# Side-chain variation in a minibinder against a BMC domain-containing protein

The target was a BMC domain-containing protein from the Terrabacteria group, possibly a single domain of it.

Target sequence: MKPQQHALGMIETKGVAGLVAAADAAAKTADVRVTLYEKADAGLVTIYVLGEVAAVKASVDAGGEAARQVGQLLATHVIPRPDASLWNMLEKLMPPE

Starting binder (80 residues): MTIEEIVEKLNRDDDNFEEKVEELFDLALEAAKKAPGSSYESRAVILIFNLMKKNGFKQGKISRVLSVLKRYVKKKFGEQ

Predicted complex (target, then binder):
């Protein structure tokens, strides 16, 4: 995956119901990679979505809507061209390809 | 079965898929309760997801696992 050609999507949720609903919807909506990270012990989980910008936007929209329906959706964000420092930080959170 | 054994079997075939995912979640919950923190249900899901990625699950199978988890979480923690 080439970092400069891929967007980063983020879906921030609270609670396990919202988490699994958002992850399920994001993973099945478009050709994206999905990973999960718990930011703090307060049950705040961010779903990271990686792929082409159109795919990421679709998956984040679908995941956000799914989370809203069954749990707490806190935020969504899409960064169309994340810079290299952001990718270096995320690499520590991702399993190797 | 251990968590690792269930994950390997889920990757290999579809026999008793839903039952295996449900058992996997129950075991992941117990493992998550051993660590400090208040959000062990979410950590159980994160553990499962990381194991799927580590074991090279294709997106289609990840989606199937997530679909079962979504239904099981609702059944286990939702209203009845």
């Amino acid at each position: 995956m080439k970092p400069q050609q891929h967007a980063l999507g983020m879906i921030e949720t609270k609670g396990v119901a919202g988490l699994v609903a958002a992850a399920d919807a994001a993973a099945k909506t478009a050709d994206v990679r999905v990973t999960l990270y718990e930011k703090a012990d307060a049950g705040l989980v961010t779903i990271y979505v990686l792929g082409e910008v159109a795919a990421v936007k679709a998956s984040v929209d679908a995941g956000g809507e799914a989370a809203r329906q069954v749990g707490q959706l806190l935020a969504t964000h899409v960064i169309p061209r994340p810079d290299a420092s952001l990718w270096n930080m995320l690499e520590k959170l991702m399993p190797p390809e | 079965m251990t968590i690792e054994e269930i994950v390997e079997k889920l990757n290999r075939d579809d026999d008793n898929f839903e039952e295996k995912v449900e058992e996997l979640f129950d075991l992941a919950l117990e493992a998550a309760k051993k660590a400090p923190g208040s959000s062990y249900e979410s950590r159980a899901v994160i553990l499962i997801f990381n194991l799927m990625k580590k074991n090279g699950f294709k997106q289609g199978k990840i989606s199937r696992v997530l679909s079962v988890l979504k239904r099981y979480v609702k059944k286990k923690f939702g209203e009845q």

In the starting complex, binder helices 3 and 4 covered a hydrophobic patch formed by target Val16, Leu19, Val20 and Ala23 on a helix and Val34, Leu36 and Val45 on strands. The target's charged Asp24, Arg33 and Glu38 bordered this patch.

All structures and binding outcomes here were computed, not measured. Each variant was built on, and compared with, the best binder so far, termed the parent sequence.

## 1. Binder positions 43, 49 and 66

Introducing alanine in place of Arg43, asparagine in place of Phe49 and valine in place of Leu66 was predicted to make binding far weaker. No reliable complex emerged. Helix 3 residues Arg43 and Phe49 had rested on target Glu38 and Val34–Leu36, respectively, and helix 4's Leu66 on target Ala23 and Asp24. Shrinking all three plausibly removed too much packing.

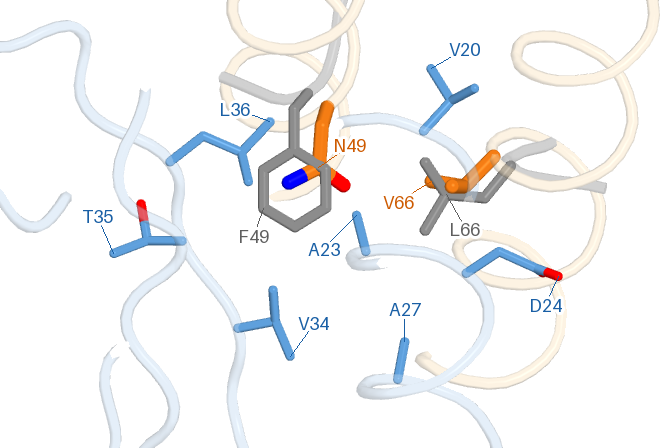
Asn49 and Val66 overlaid on the parent pose near target Ala23 and Val34–Leu36, with old side chains gray, new ones orange and target residues blue. Each close-up shows one of several predicted models, with close polar atoms joined by dashes; the text goes by what most predictions agree on, which may be fewer bonds.

## 2. Binder positions 41, 43 and 46

Carrying glutamine in place of Glu41, glutamate in place of Arg43 and threonine in place of Ile46, the binder was predicted to match the parent sequence. Within helix 3, Gln41 still touched target Val16, but Glu43 faced the like-charged target Glu38 and Thr46 gave up most of isoleucine's packing. A new hydrogen bond from binder Gln59 to the target Val34 backbone may have compensated.

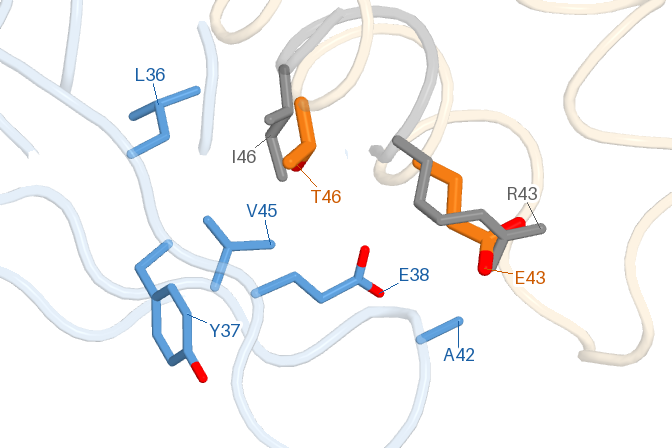
Thr46 and Glu43 with target Leu36, Glu38 and Val45.

## 3. Binder positions 43, 66 and 70

With histidine in place of Arg43, glycine in place of Leu66 and tyrosine in place of Lys70, modelled binding strength fell far below the parent's. The binder's placement became uncertain. Tyrosine could not reproduce Lys70's salt bridge to target Asp24, and glycine removed a packing side chain while possibly loosening helix 4.

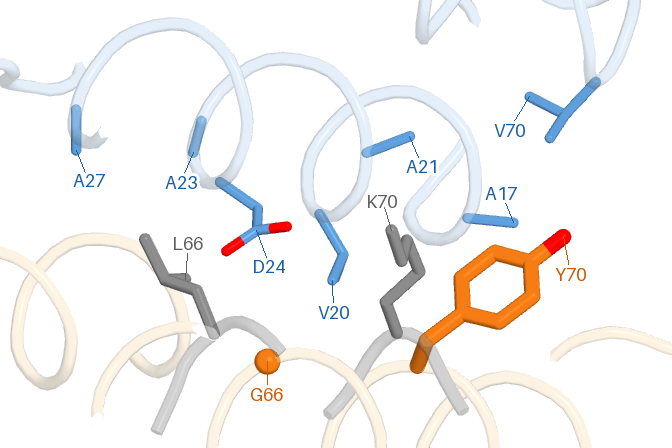
Tyr70 and Gly66 with target Val20, Ala23 and Asp24.

## 4. Binder positions 46, 53 and 58

The variant with valine in place of Ile46, arginine in place of Lys53 and arginine in place of Lys58 gave a predicted affinity gain and became the parent sequence. Val46 packed against target Glu38 and Val45, though no longer Leu36. Lys53 had lain near the like-charged target Arg33, whereas Arg53 rested on target Leu93. Loop position 58, previously unengaged, now packed against target Glu97 and hydrogen-bonded to its backbone. Arginine's greater reach may have helped engage the target's C-terminal segment.

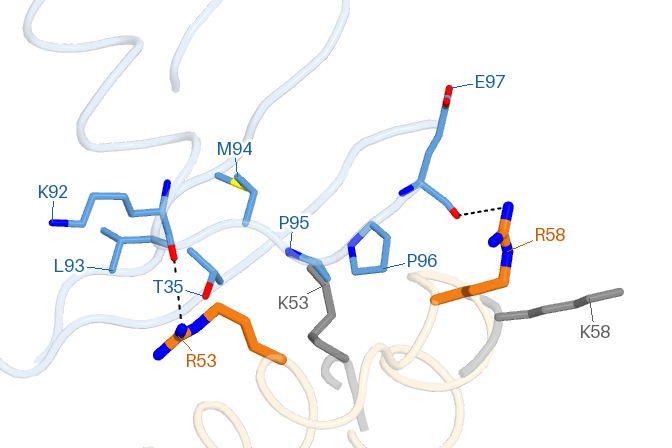
Arg53 and Arg58 with target Lys92–Glu97.

## 5. Binder positions 56, 58 and 73

Adding leucine in place of Gly56, lysine in place of Arg58 and tryptophan in place of Val73 was expected to weaken binding greatly. No dependable pose was found. Loop residue Gly56 had only grazed target Pro96, and Arg58 had held target Glu97. Helix 4's Val73 had sat against target Val16 and Val20, where tryptophan may have been too bulky.

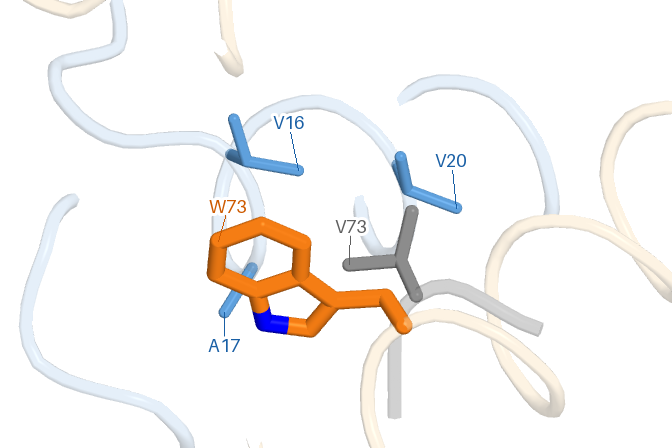
Trp73 with target Val16, Ala17 and Val20.

## 6. Binder positions 59 and 63

Carrying methionine in place of Gln59 and lysine in place of Ser63, the binder was predicted to be stronger than the parent sequence, which it replaced. Met59, in helix 4, kept contact with target Arg33 and traded a hydrogen bond to the target Val34 backbone for packing on target Pro95. Lys63 lay against target Ala27, which serine had scarcely reached. Both offered flexible nonpolar length, a plausible source of the gain.

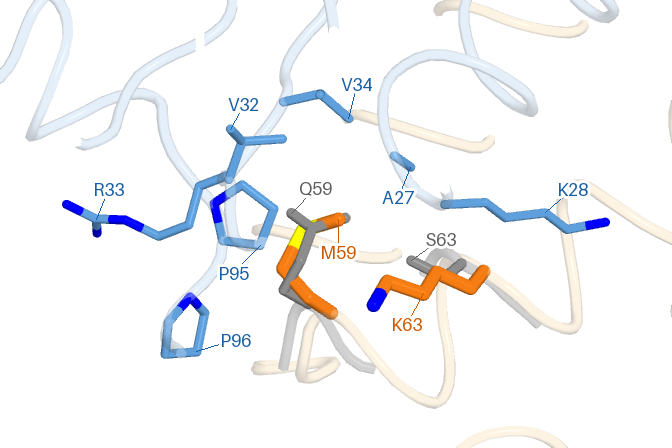
Met59 and Lys63 with target Ala27, Arg33 and Pro95.

## 7. Binder positions 41, 46 and 66

With arginine in place of Glu41, leucine in place of Val46 and valine in place of Leu66, computed binding strength was much lower than the parent's. The complex could not be modelled reliably. The original residues had packed against target Val16, the strands around Leu36, and Ala23, respectively. Val66 had also accompanied the loss in variant 1, suggesting that this short, branched residue suited the position poorly.

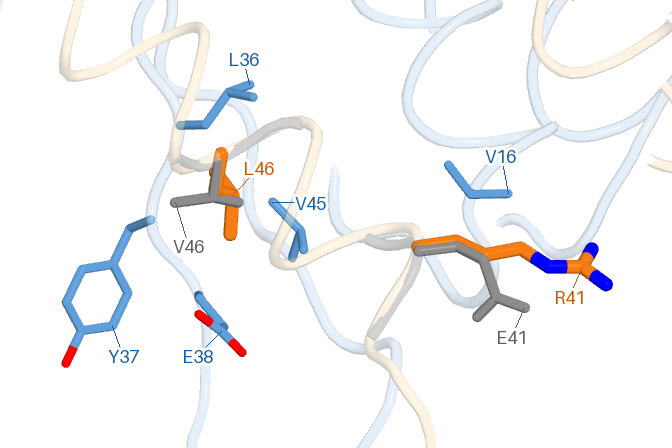
Leu46 and Arg41 overlaid on the parent pose near target Val16, Leu36 and Val45.

## 8. Binder positions 45, 46 and 59

The variant with lysine in place of Val45, tyrosine in place of Val46 and glutamine in place of Met59 showed a large predicted affinity loss. It adopted no well-defined pose. Binder Val45, in helix 3, had covered target Leu19 and Val20, so lysine probably forced a charge into the hydrophobic patch, while tyrosine may have crowded the neighbouring strands.

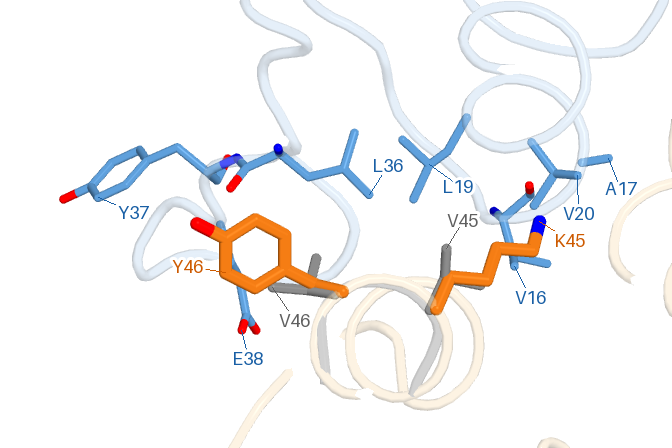
Tyr46 and Lys45 overlaid on the parent pose near target Leu19, Val20 and Leu36.

## 9. Binder positions 53, 58 and 59

Restoring lysine in place of Arg53, lysine in place of Arg58 and glutamine in place of Met59 was predicted to make binding weaker. Lys53 shifted from target Leu93 to Met94 and Pro95 and hydrogen-bonded to the target Lys92 backbone. However, Lys58 released target Glu97 and Gln59 left target Pro95, losses that apparently outweighed the new contacts.

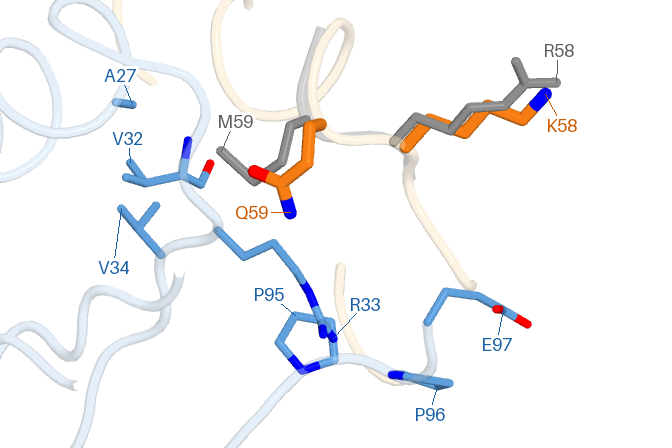
Gln59 and Lys58 with target Arg33, Pro95 and Glu97.

## 10. Binder positions 41, 66 and 70

Carrying isoleucine in place of Glu41, isoleucine in place of Leu66 and tryptophan in place of Lys70, the binder was probably far weaker than the parent sequence, as modelled. Both isoleucines retained their predecessors' contacts. Trp70 spread over target Ala17, Val20, Ala21 and Val70 but forfeited the salt bridge to target Asp24, and binder Phe77 left target Val16. Broader packing seemingly could not replace these interactions.

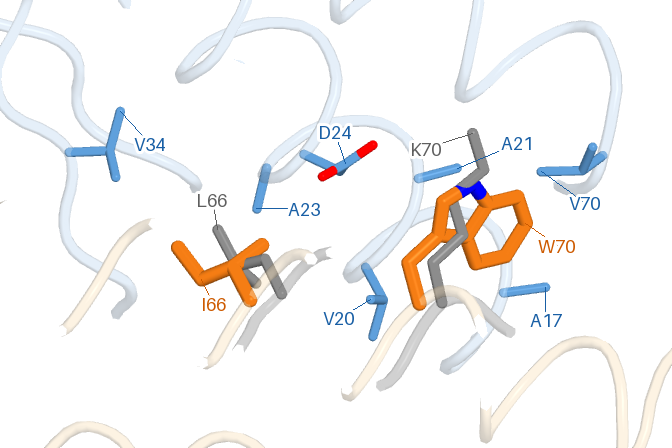
Trp70 and Ile66 with target Val20, Ala23 and Asp24.

## 11. Binder positions 41, 49 and 59

With phenylalanine in place of Glu41, serine in place of Phe49 and tryptophan in place of Met59, predicted binding strength dropped far below the parent's. Phe41 stayed on target Val16, and Trp59 added packing and hydrogen bonding around target Val32. Ser49, however, retained only target Leu36 from the strand that phenylalanine had covered, making the lost ring a likely cause.

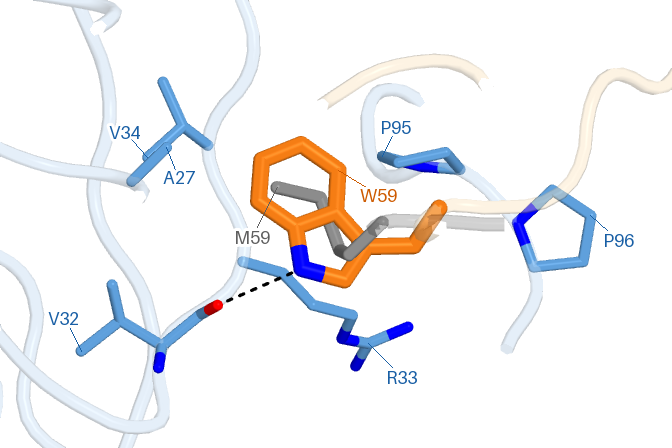
Trp59 with target Ala27, Val32–Val34 and Pro95.

## 12. Binder positions 42, 57 and 59

The variant with glutamate in place of Ser42, valine in place of Phe57 and glutamine in place of Met59 had roughly unchanged predicted affinity. In helix 3, Glu42 moved serine's hydrogen bond from the target Val16 backbone to that of Gly15 and packed against target Gly15, Val16 and Leu19. Loop position 57 remained marginal, while Gln59 kept target Pro95 and regained the Val34 hydrogen bond. Losses elsewhere, including binder Phe49's contact with target Val34, may have offset these additions.

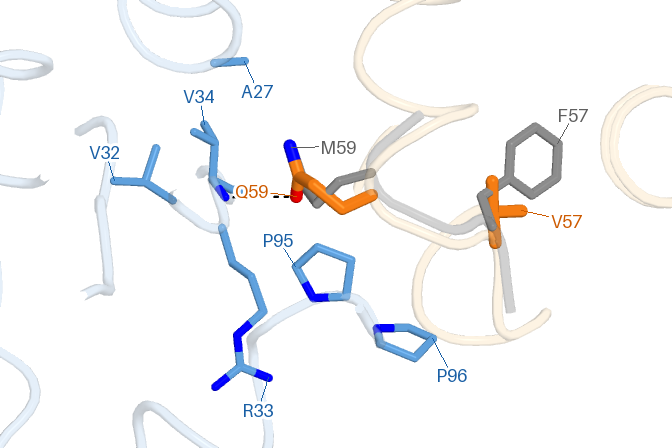
Gln59 and Val57 with target Arg33, Val34 and Pro95.

## 13. Binder positions 49, 58 and 59

Introducing tyrosine in place of Phe49, proline in place of Arg58 and serine in place of Met59 was expected to make binding much weaker. Tyr49 preserved the strand packing and added a hydrogen bond to the target Val34 backbone. Pro58 and Ser59 made no lasting contact, and binder Arg53 and Ile62 left target Leu93 and Pro95. Release of the target's C-terminal segment was the likelier explanation.

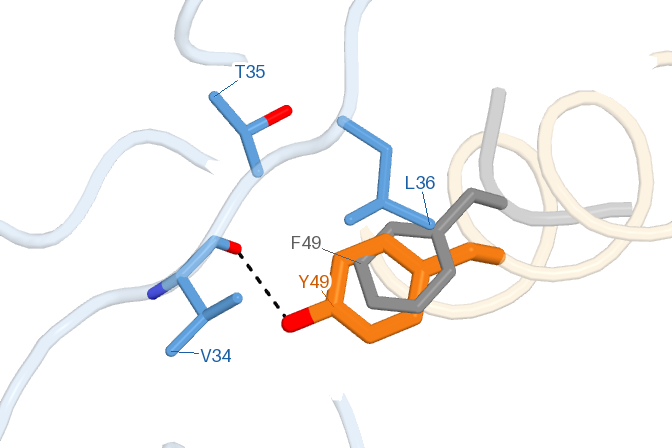
Tyr49 with target Val34, Thr35 and Leu36.

## 14. Binder positions 42, 63 and 78

Carrying glutamate in place of Ser42, arginine in place of Lys63 and leucine in place of Gly78, the binder was predicted to be stronger and became the parent sequence. Glu42 repeated its contacts from variant 12, where there had been no net gain. Arg63 stayed on target Ala27 and added hydrogen bonds to the target Ala27 and Val32 backbones, a role suited to its guanidinium group. Leu78, in the terminal loop, reached target Ala17, which glycine had not. Individual contributions remained unresolved.

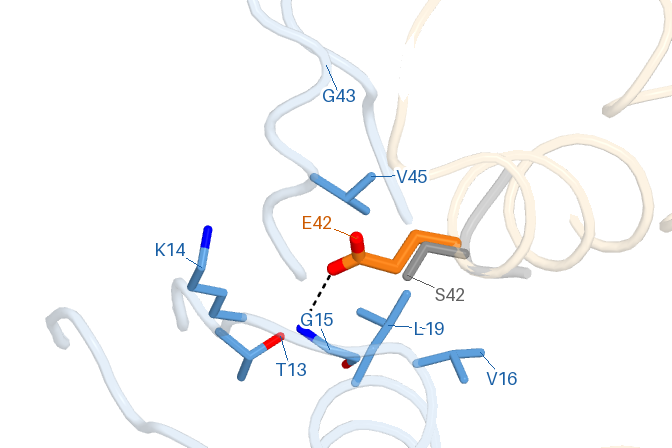
Glu42 with target Gly15, Val16 and Leu19.

## 15. Binder positions 43, 53 and 69

With glutamine in place of Arg43, lysine in place of Arg53 and lysine in place of Leu69, modelled binding strength was far lower than the parent's. No trustworthy pose resulted. The arginines had packed against target Glu38 and Leu93. Helix 4's Leu69 had merely brushed target Val20, so contacts explained little, although lysine there might have disturbed the binder's own core.

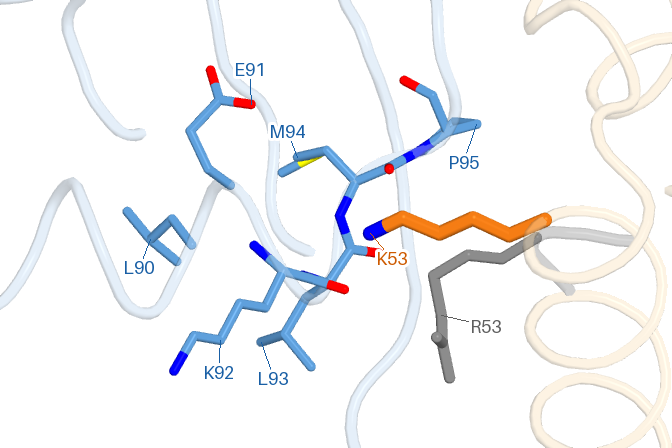
Lys53 overlaid on the parent pose near target Lys92–Pro95.

## 16. Binder positions 58, 63 and 70

The variant with lysine in place of Arg58, lysine in place of Arg63 and arginine in place of Lys70 roughly equalled the parent sequence in predicted affinity. The lysines still packed against target Glu97 and Ala27, respectively, but lacked the arginines' backbone hydrogen bonds. Arg70 preserved the salt bridge to target Asp24 and added packing on target Val20 and Ala21, perhaps balancing those losses.

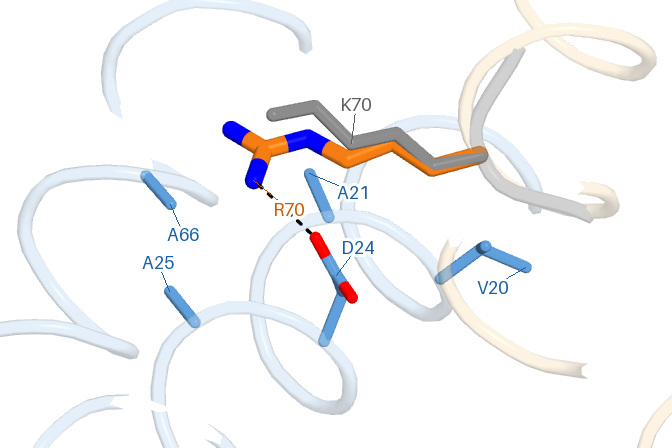
Arg70 with target Val20, Ala21 and Asp24.

## 17. Binder positions 45, 53 and 63

Adding tryptophan in place of Val45, tryptophan in place of Arg53 and aspartate in place of Arg63 was predicted to weaken binding severely. The binder could not be placed with confidence. Tryptophan may have overfilled valine's space against target Leu19, Val20 and Leu36, or fitted poorly beside target Leu93. Aspartate could not donate arginine's hydrogen bonds to the target backbone.

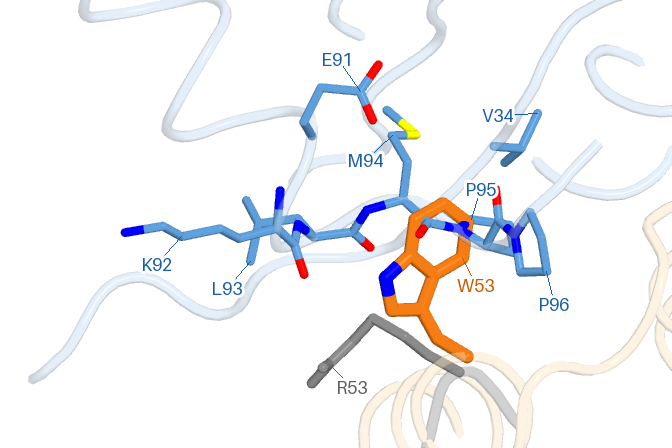
Trp53 overlaid on the parent pose near target Leu93–Pro96.

## Final design and target preferences

Variant 14 was the best overall, with a confidently modelled interface and far stronger predicted binding than the starting binder. It carried Glu42, Val46, Arg53, Arg58, Met59, Arg63 and Leu78.

Final sequence: MTIEEIVEKLNRDDDNFEEKVEELFDLALEAAKKAPGSSYEERAVVLIFNLMRKNGFRMGKIRRVLSVLKRYVKKKFLEQ

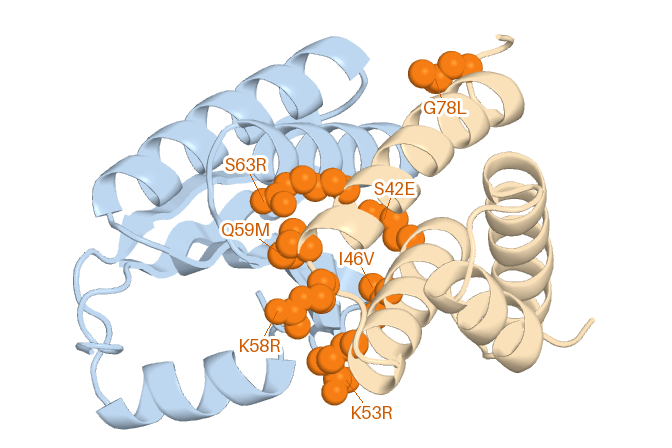
The final complex, with the target pale blue, the binder pale orange and side chains differing from the start as orange spheres.

Because mutations were always combined, preferences at single positions remain inferences. The predictions favored a closely fitted hydrophobic centre: binder Val45, Val46, Leu66 and Val73 against the target's helix and strands, with an aromatic ring at position 49 over target Thr35 and Leu36. At the rim they favored long side chains: Arg53, Arg58 and Met59 along target Leu93–Glu97, Arg63 at the backbone of target Ala27 and Val32, and lysine or arginine at position 70 opposite target Asp24. Binder Glu42 and Leu78 extended coverage around target Gly15–Leu19.

The predictions disfavored combinations that put charge or bulk at binder position 45, large rings at 46 or 73, small polar residues at 49, shorter side chains at 66 or uncharged aromatics at 70, as well as those that released the target's C-terminal segment.